Q: What surface of the target does the binder cover?

A: The target is a DUF6497 family protein from Alloyangia pacifica, possibly just one domain of it. The site spans several strands, neighbouring loops and a bit of helix.

Q: The binder is a nanobody, numbered sequentially rather than by an antibody scheme, and these are the starting sequences.

Target: MTPGLATAQEESAVAVPSGMPVTFYEALAESATVQRFRFLAPQIGGAAPRSFDEVAADMQHLCDSFALPRVGQSGVIPELIVISFMAEPVDAGVMSPEIRQYFEAYSPRNGACVWEAF

Nanobody: EVQLVESGGGLVQAGGSLRLSCAASGFTAIDELMTWYRQAPGKEREWVAAIRPGGSTRYADSVKGRFTISRDNSKNTVYLQMNSLKPEDTAVYYCNVALLDLSNRLLRYWGQGTQVTVSS

Predicted structure:
């Protein structure tokens, strides 16, 4: 549990285009200019995991609809927003090589997330 | 250890073609965002093309229609096919990957680059 990082937000289900279950886990300041939003997505793991391509649109959606409004509230817009999925809960900075994780990076531009070559 | 090794550069006349290769080791390229950048003398490094883990691609406007990024999963290698080359494409071309490392930090890795020179 990381109360200082989980500012008043609860874990909650978040709708995504693929329809897979997604739960918001936490937002992290990866650096002064990069913010990462971490989500639980169990269906990217297991015996028949969803592929990156199947869920790439979900990450775009989460950047546009979830992350971007929240970074705007802080008053400081990051250069990059990173959306990451993890199959199971993993603490940032803890080695968990067996747990599947996907991520995408976006630049906030004109009220939208633009997929950026990273 | 993550390594990226670019090859396939060279001298070519305008209108010609080259195929660059980026051999990856220490990670599985099909699972990662792989990107080509280039840097001309005296200029900032600029983004050229990217391929997502699932195969979708994106290109800079200056190369769209002329360059194609692809990969061969059996060789853990990403390619940049460059057609209709122009003197303005002269640059060192770099391969790049962004990874979550074993400590779940987001890190970027670069190759040492391969020179492409397009003569008029």
């Amino acid at each position: 549990m990381t109360p200082g990082l989980a500012t008043a937000q609860e874990e909650s289900a978040v709708a995504v285009p693929s329809g897979m279950p997604v739960t918001f886990y936490e937002a992290l300041a990866e650096s002064a200019t990069v913010q990462r939003f971490r989500f639980l997505a169990p269906q990217i793991g297991g015996a028949a995991p969803r592929s990156f391509d199947e869920v790439a649109a979900d990450m775009q959606h989460l950047c546009d609809s979830f992350a971007l409004p929240r970074v705007g509230q802080s008053g400081v817009i990051p250069e990059l927003i990173v959306i990451s999925f993890m199959a199971e809960p993993v603490d940032a900075g803890v080695m968990s090589p067996e747990i599947r994780q996907y991520f995408e990076a976006y630049s906030p531009r004109n009220g939208a997330c633009v997929w950026e070559a990273f | 250890e993550v390594q990226l090794v670019e090859s396939g550069g060279g001298l070519v006349q305008a209108g010609g073609s080259l195929r660059l290769s980026c051999a990856a080791s220490g990670f599985t390229a099909i699972d990662e965002l792989m990107t080509w950048y280039r840097q001309a003398p005296g200029k900032e490094r600029e983004w050229v093309a990217a391929i997502r883990p699932g195969g979708s691609t994106r290109y800079a406007d200056s190369v769209k229609g002329r360059f194609t990024i692809s990969r061969d999963n059996s060789k853990n290698t990403v390619y940049l096919q460059m057609n209709s080359l122009k003197p303005e494409d002269t640059a060192v071309y770099y391969c790049n990957v962004a990874l979550l490392d074993l400590s779940n930090r987001l890190l970027r890795y670069w190759g040492q680059g391969t020179q492409v020179t397009v003569s008029s």

What lies behind each outcome?

A: Every effect reflects how a structure prediction model scores the interface, so structures and outcomes alike are computed, not measured.

Q: What happens with Arg58Phe in CDR2 and Leu106Val in CDR3?

A: The pair is inferior to the start by the score. Neither design has a reliable pose, so contacts cannot explain the difference.

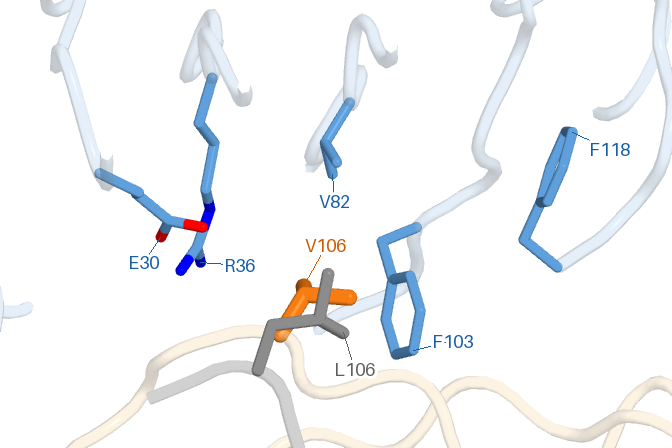
Leu106Val with target Glu30, Val82 and Phe103; close-ups show the old side chain in gray, the new in orange and target residues in blue. In every panel, a dashed line is a polar contact in that particular model; the text follows the consensus of the predictions, so the two can differ.

Q: And Leu33Met in CDR1 with Leu106Arg?

A: Predicted affinity is lower. A branched side chain becomes flexible and another becomes charged, but the placement is too uncertain to blame either.

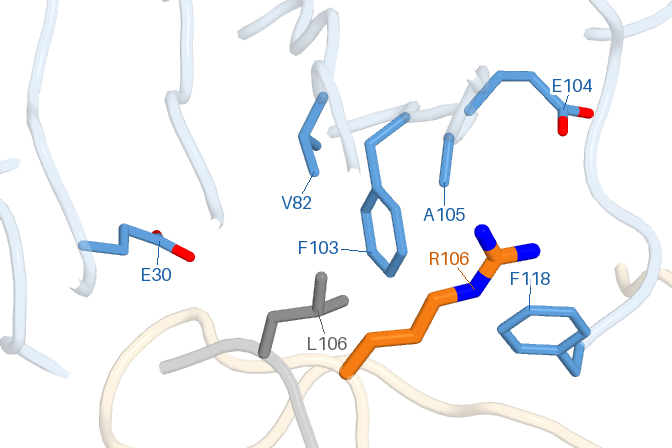
Leu106Arg with target Glu30, Val82 and Phe118.

Q: What does Leu100Ser do in CDR3?

A: It is predicted to destabilize the complex. Losing hydrophobic bulk may matter, though no dependable pose supports that inference. The start remains the working design.

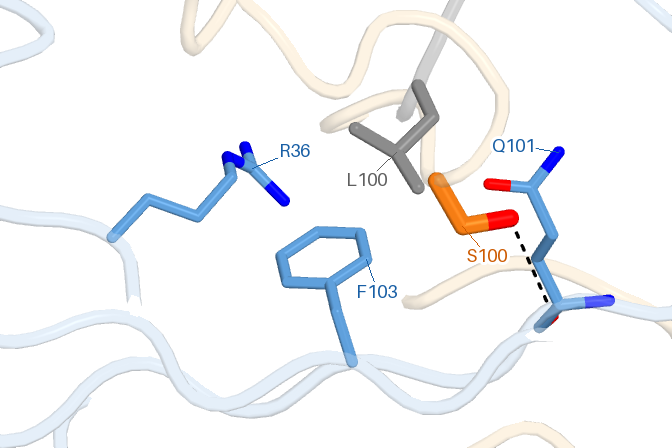
Leu100Ser with target Arg36, Gln101 and Phe103.

Q: How about Leu100Ile with Leu106Phe?

A: The modelled interaction gets stronger, and a credible pose emerges. Binder Ile100 rests against target Arg36 and Phe103. Binder Phe106 lies on target Glu30, Val34, Val82, Phe103 and Phe118, and its backbone hydrogen-bonds to Glu30. An aromatic ring plausibly suits this largely hydrophobic patch, though the two substitutions share the credit. Both enter the working design.

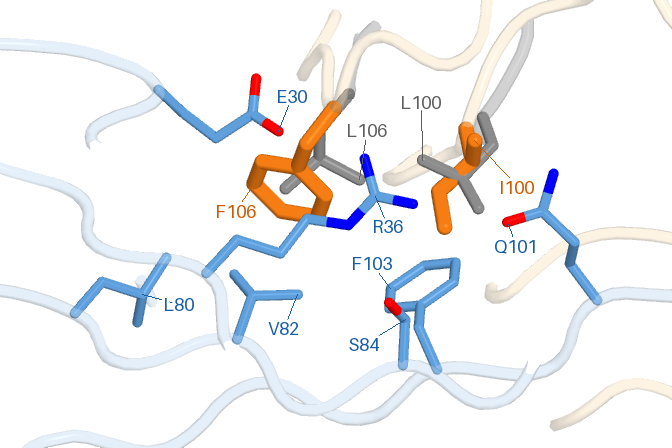
Leu106Phe and Leu100Ile with target Glu30, Arg36, Val82 and Phe103.

Q: What comes of Arg52Gly with Arg58Lys, both in CDR2?

A: Predicted affinity is much lower. In the working design, binder Arg52 lies against target Phe52 and forms a salt bridge with target Glu104, while binder Arg58 rests on target Trp115. Glycine can supply neither reach nor charge, lysine shortens the other side chain, and the pose becomes unreliable.

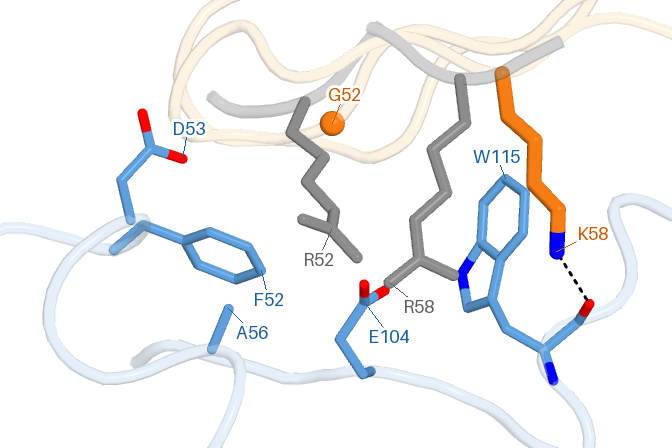
Arg52Gly and Arg58Lys with target Phe52, Glu104 and Trp115.

Q: And Arg52Ala with Arg58Ile?

A: This pair is far inferior by the score, with no trustworthy pose. The same contacts are at stake, and removing both positive charges probably suits the area around target Glu104 poorly.

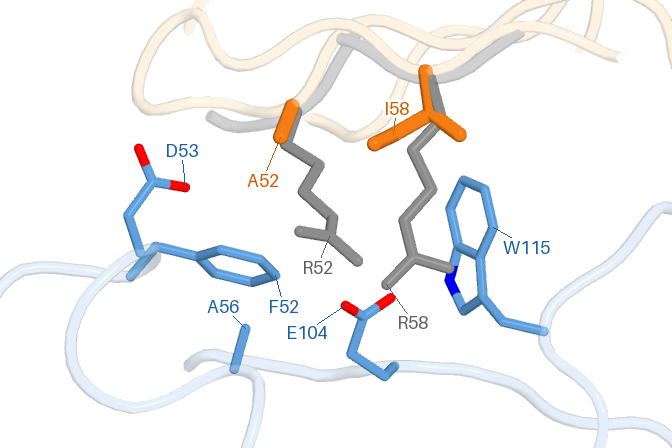
Arg52Ala and Arg58Ile, laid onto the earlier design's pose, with target Phe52, Glu104 and Trp115.

Q: In CDR3, what about Ile100Arg with Leu102Val?

A: The modelled interaction gets much weaker, and the pose is no longer dependable. Arginine replaces a hydrophobic contact beside target Arg36, where like charges may repel. Binder Leu102 covers target Met95 and Pro97 and makes a backbone hydrogen bond with target Ser96, an arrangement the shorter valine may not sustain.

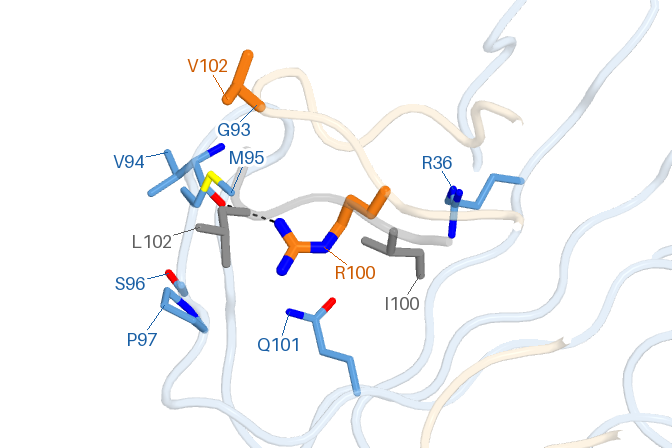
Ile100Arg and Leu102Val with target Arg36, Met95, Ser96 and Pro97.

Q: How does Ala50Leu in CDR2 fare?

A: It is inferior by the score. Leucine keeps alanine's contact with target Trp115 and also reaches target Ala117, but binder Ala98 loses target Phe118. The extra bulk may nudge the surfaces out of fit.

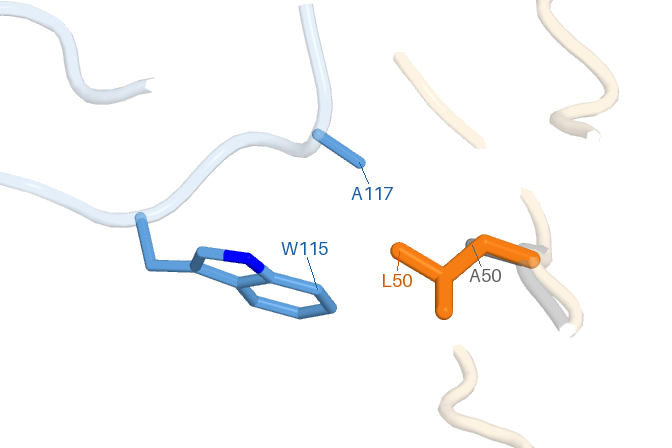
Ala50Leu with target Trp115 and Ala117.

Q: What does Arg52Lys do together with Ser103Phe in CDR3?

A: They are predicted to stabilize the complex. Binder Lys52 keeps the contact with target Phe52 and the Glu104 salt bridge, and adds target Trp115. Binder Phe103 still touches target Gly93 and gains Met95, a good partner for a ring. Serine's backbone hydrogen bond to Gly93 goes, as does binder Asn104's contact with target Ala92. Added hydrophobic contact may outweigh these losses, but neither substitution is isolated. Both are carried forward.

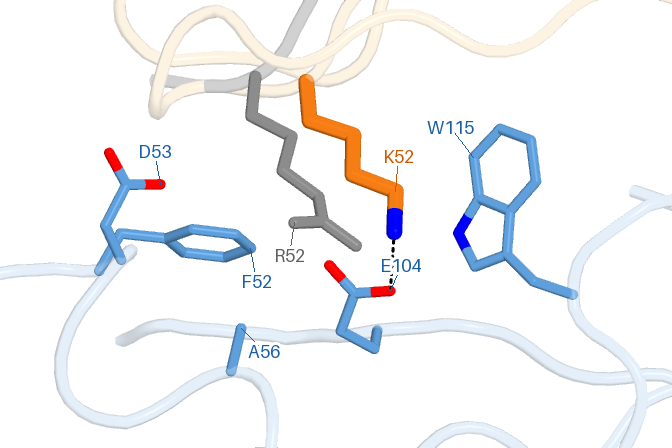
Arg52Lys with target Phe52, Glu104 and Trp115.

Q: And Pro53Ala in CDR2 with Phe106Pro?

A: Predicted affinity is far lower. Ala53 gives up proline's contact with target Phe52. Pro106 touches only target Glu30 and Arg36, abandoning the hydrophobic patch, and the backbone hydrogen bond goes, consistent with proline's lack of an amide hydrogen. Binder Lys52 loses target Glu104 and Trp115, and binder Tyr37 its hydrogen bond to target Phe118. New contacts from binder Ile30 and Asp31 do not compensate.

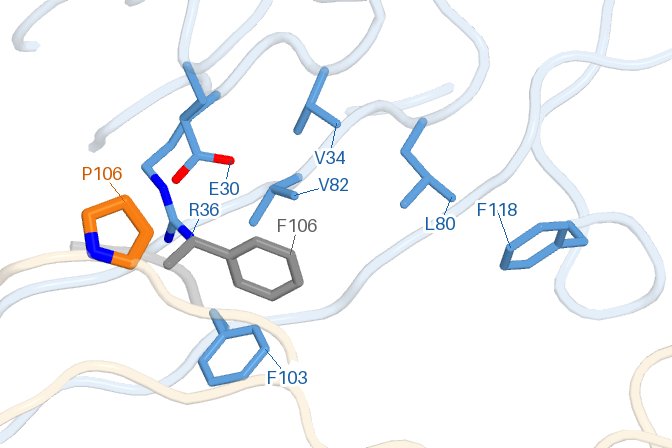
Phe106Pro with target Glu30, Val34, Val82 and Phe103.

Q: What about Leu33Met with Arg58Tyr?

A: The modelled interaction gets weaker. Met33 keeps leucine's contacts with target Trp115 and Phe118 but misses target Phe103. Tyr58 still meets Trp115, though without a charge. Binder Lys52 gains packing against target Glu104, while framework Trp47 loses target Glu116. Either substitution could be responsible.

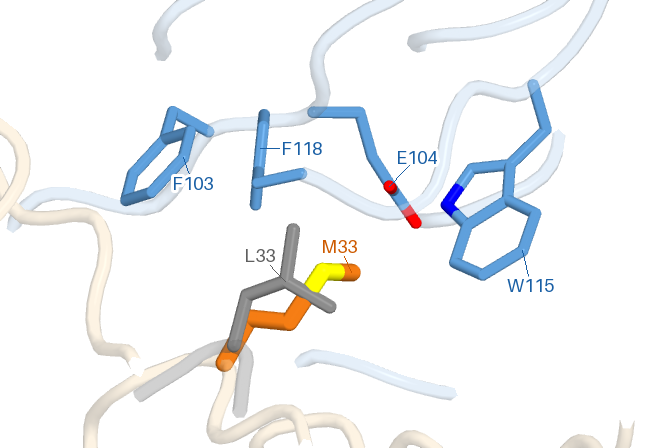
Leu33Met with target Phe103, Trp115 and Phe118.

Q: What is the effect of Gly54His in CDR2?

A: It is far superior by the score. Glycine only grazes target Phe52 and Asp53, whereas histidine sets a ring against Phe52. Other contacts rearrange: binder Ile30 reaches target Gln101, and binder Asp31 meets target Tyr102 and hydrogen-bonds to the target's Phe103 backbone. Binder Pro53 leaves target Phe52, and binder Lys52 loses target Trp115 and Glu104, with binder Arg58 now supplying that salt bridge. The benefit may come from this reseating as well as from the ring. His54 joins the working design.

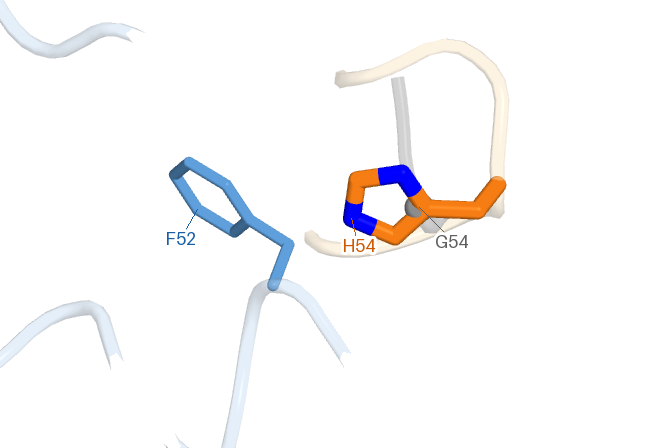
Gly54His with target Phe52, the old binder laid onto the new pose.

Q: How does Arg58Trp compare?

A: It is predicted to destabilize the complex greatly. Arginine pairs with target Glu104 and lies along target Trp115, while tryptophan does neither and touches target Phe52 instead. This lone substitution suggests that aromatic bulk cannot replace a long, charged side chain here.

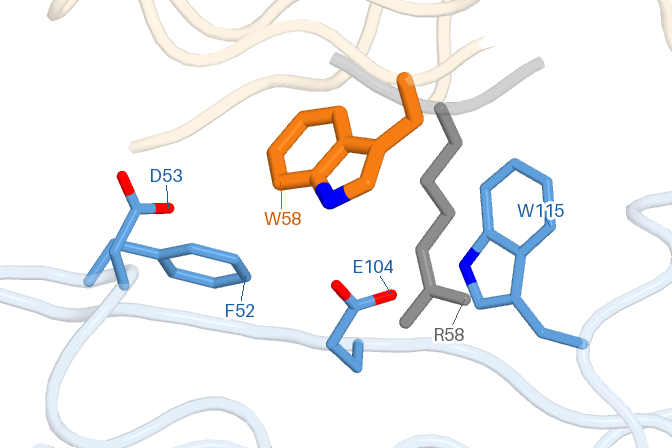
Arg58Trp with target Phe52, Glu104 and Trp115.

Q: And Lys52Arg with Leu102Phe?

A: Predicted affinity is about the same. Binder Arg52 keeps lysine's contact with target Phe52 and its hydrogen bond to the target's Phe103 backbone, adding a salt bridge with Glu104. Binder Phe102 covers target Met95 and Pro97 as leucine does, with a backbone hydrogen bond to Ser96 besides. The extra bonds bring no evident gain, and the working design is unchanged.

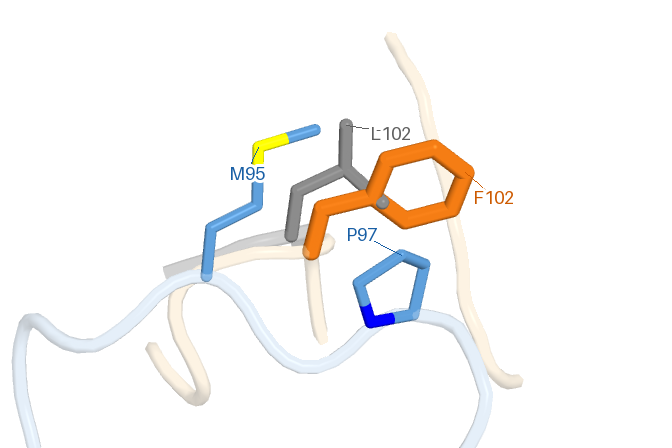
Leu102Phe with target Met95 and Pro97.

Q: What if Leu102Phe comes with Arg58Met?

A: The modelled interaction gets far weaker. Phe102 behaves as in the previous trial, which points toward Met58: it keeps target Trp115 but cannot form the Glu104 salt bridge. Binder Lys52 and Pro53 recover their earlier contacts, while binder Ile30 and Asp31 lose theirs with target Gln101, Tyr102 and Phe103.

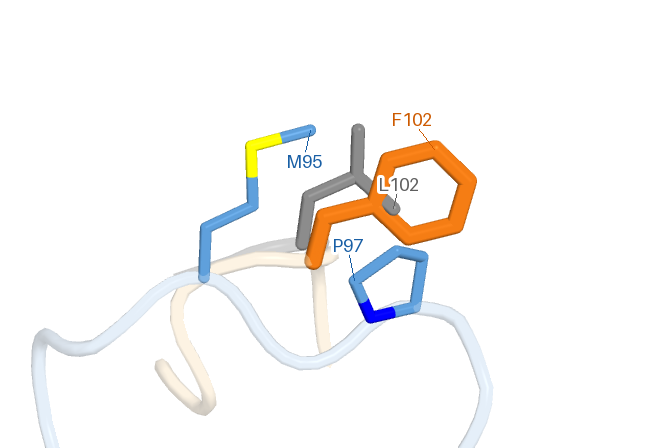
Leu102Phe with target Met95 and Pro97.

Q: And Arg58Met with Thr28Glu in CDR1?

A: By the score, this is greatly inferior. Binder position 28 makes no lasting contact with either side chain. Met58 again keeps target Trp115 without the salt bridge, and the same CDR1 contacts disappear. Binder Lys52 takes over target Glu104, and binder Tyr37 and Pro53 gain contacts, to no avail. The recurring pattern implicates the loss of Arg58.

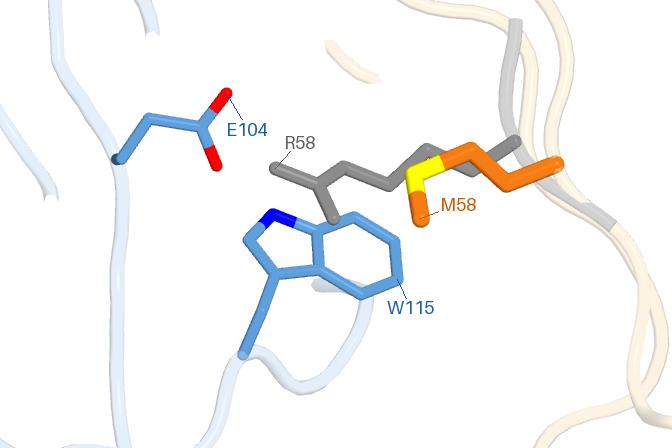
Arg58Met with target Glu104 and Trp115.

Q: What happens with Leu33Pro and, in CDR3, Leu99Phe?

A: Predicted affinity is much lower. Pro33 retains leucine's contact with target Phe103 but loses target Trp115, while binder position 99 only brushes target Phe103 before and after. Binder Lys52 regains target Glu104, but binder Ile30 and Asp31 lose contacts along target Gln101 to Phe103. Proline may distort CDR1, though it is not tested alone.

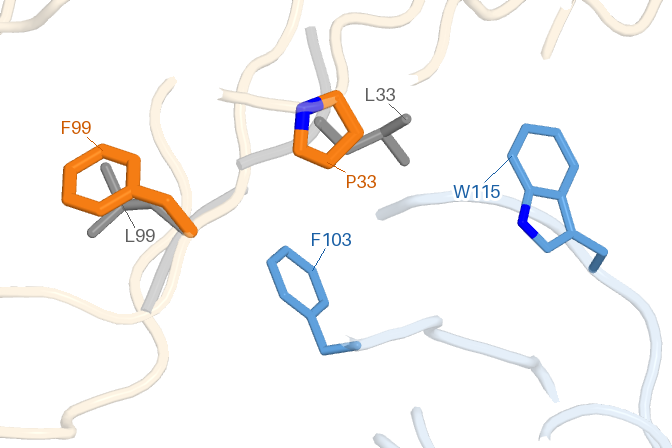
Leu33Pro and Leu99Phe with target Phe103 and Trp115.

Q: Which design is best overall?

A: The one carrying Arg52Lys, Gly54His, Leu100Ile, Ser103Phe and Leu106Phe. It is far superior to the start by the score, and its interface is predicted with confidence.

Its sequence: EVQLVESGGGLVQAGGSLRLSCAASGFTAIDELMTWYRQAPGKEREWVAAIKPHGSTRYADSVKGRFTISRDNSKNTVYLQMNSLKPEDTAVYYCNVALIDLFNRFLRYWGQGTQVTVSS

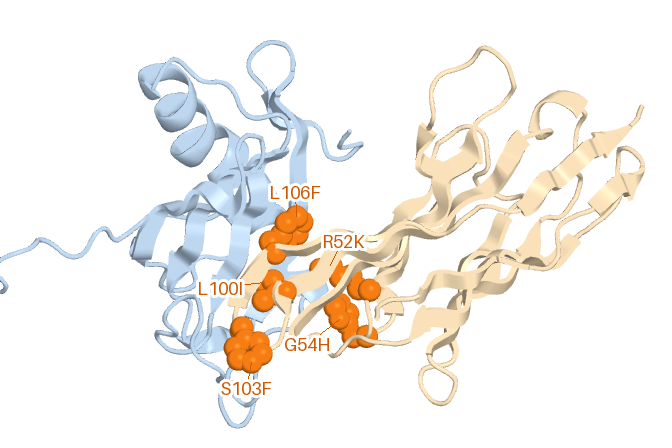
The whole final complex, with the target pale blue, the binder pale orange and side chains that differ from the start as orange spheres.

Q: So what does this target want from a binder?

A: The predictions favor hydrophobic CDR3 side chains: Phe106 on the patch around target Val34, Leu80, Val82 and Phe103, Ile100 beside target Arg36, and leucine or phenylalanine at 102 with binder Phe103 against the target's Met95 loop. Binder Asn104 adds hydrogen bonds to target Arg36, Val90 and Gln101, though it is never varied.

In CDR2, they favor His54 against target Phe52, Arg58 spanning target Glu104 and Trp115, lysine or arginine at 52, and a small residue at 50. In CDR1, Leu33 sits between target Phe103 and Trp115, with binder Ile30 and Asp31 along the target's Gln101 to Phe103 strand.

They disfavor replacing Arg58, serine at 100 and leucine at 50. With less certainty, because these come only in pairs, they also disfavor tiny residues at 52, arginine at 100 and proline at 33 or 106. Extra contacts alone do not ensure higher predicted affinity, especially when they displace others.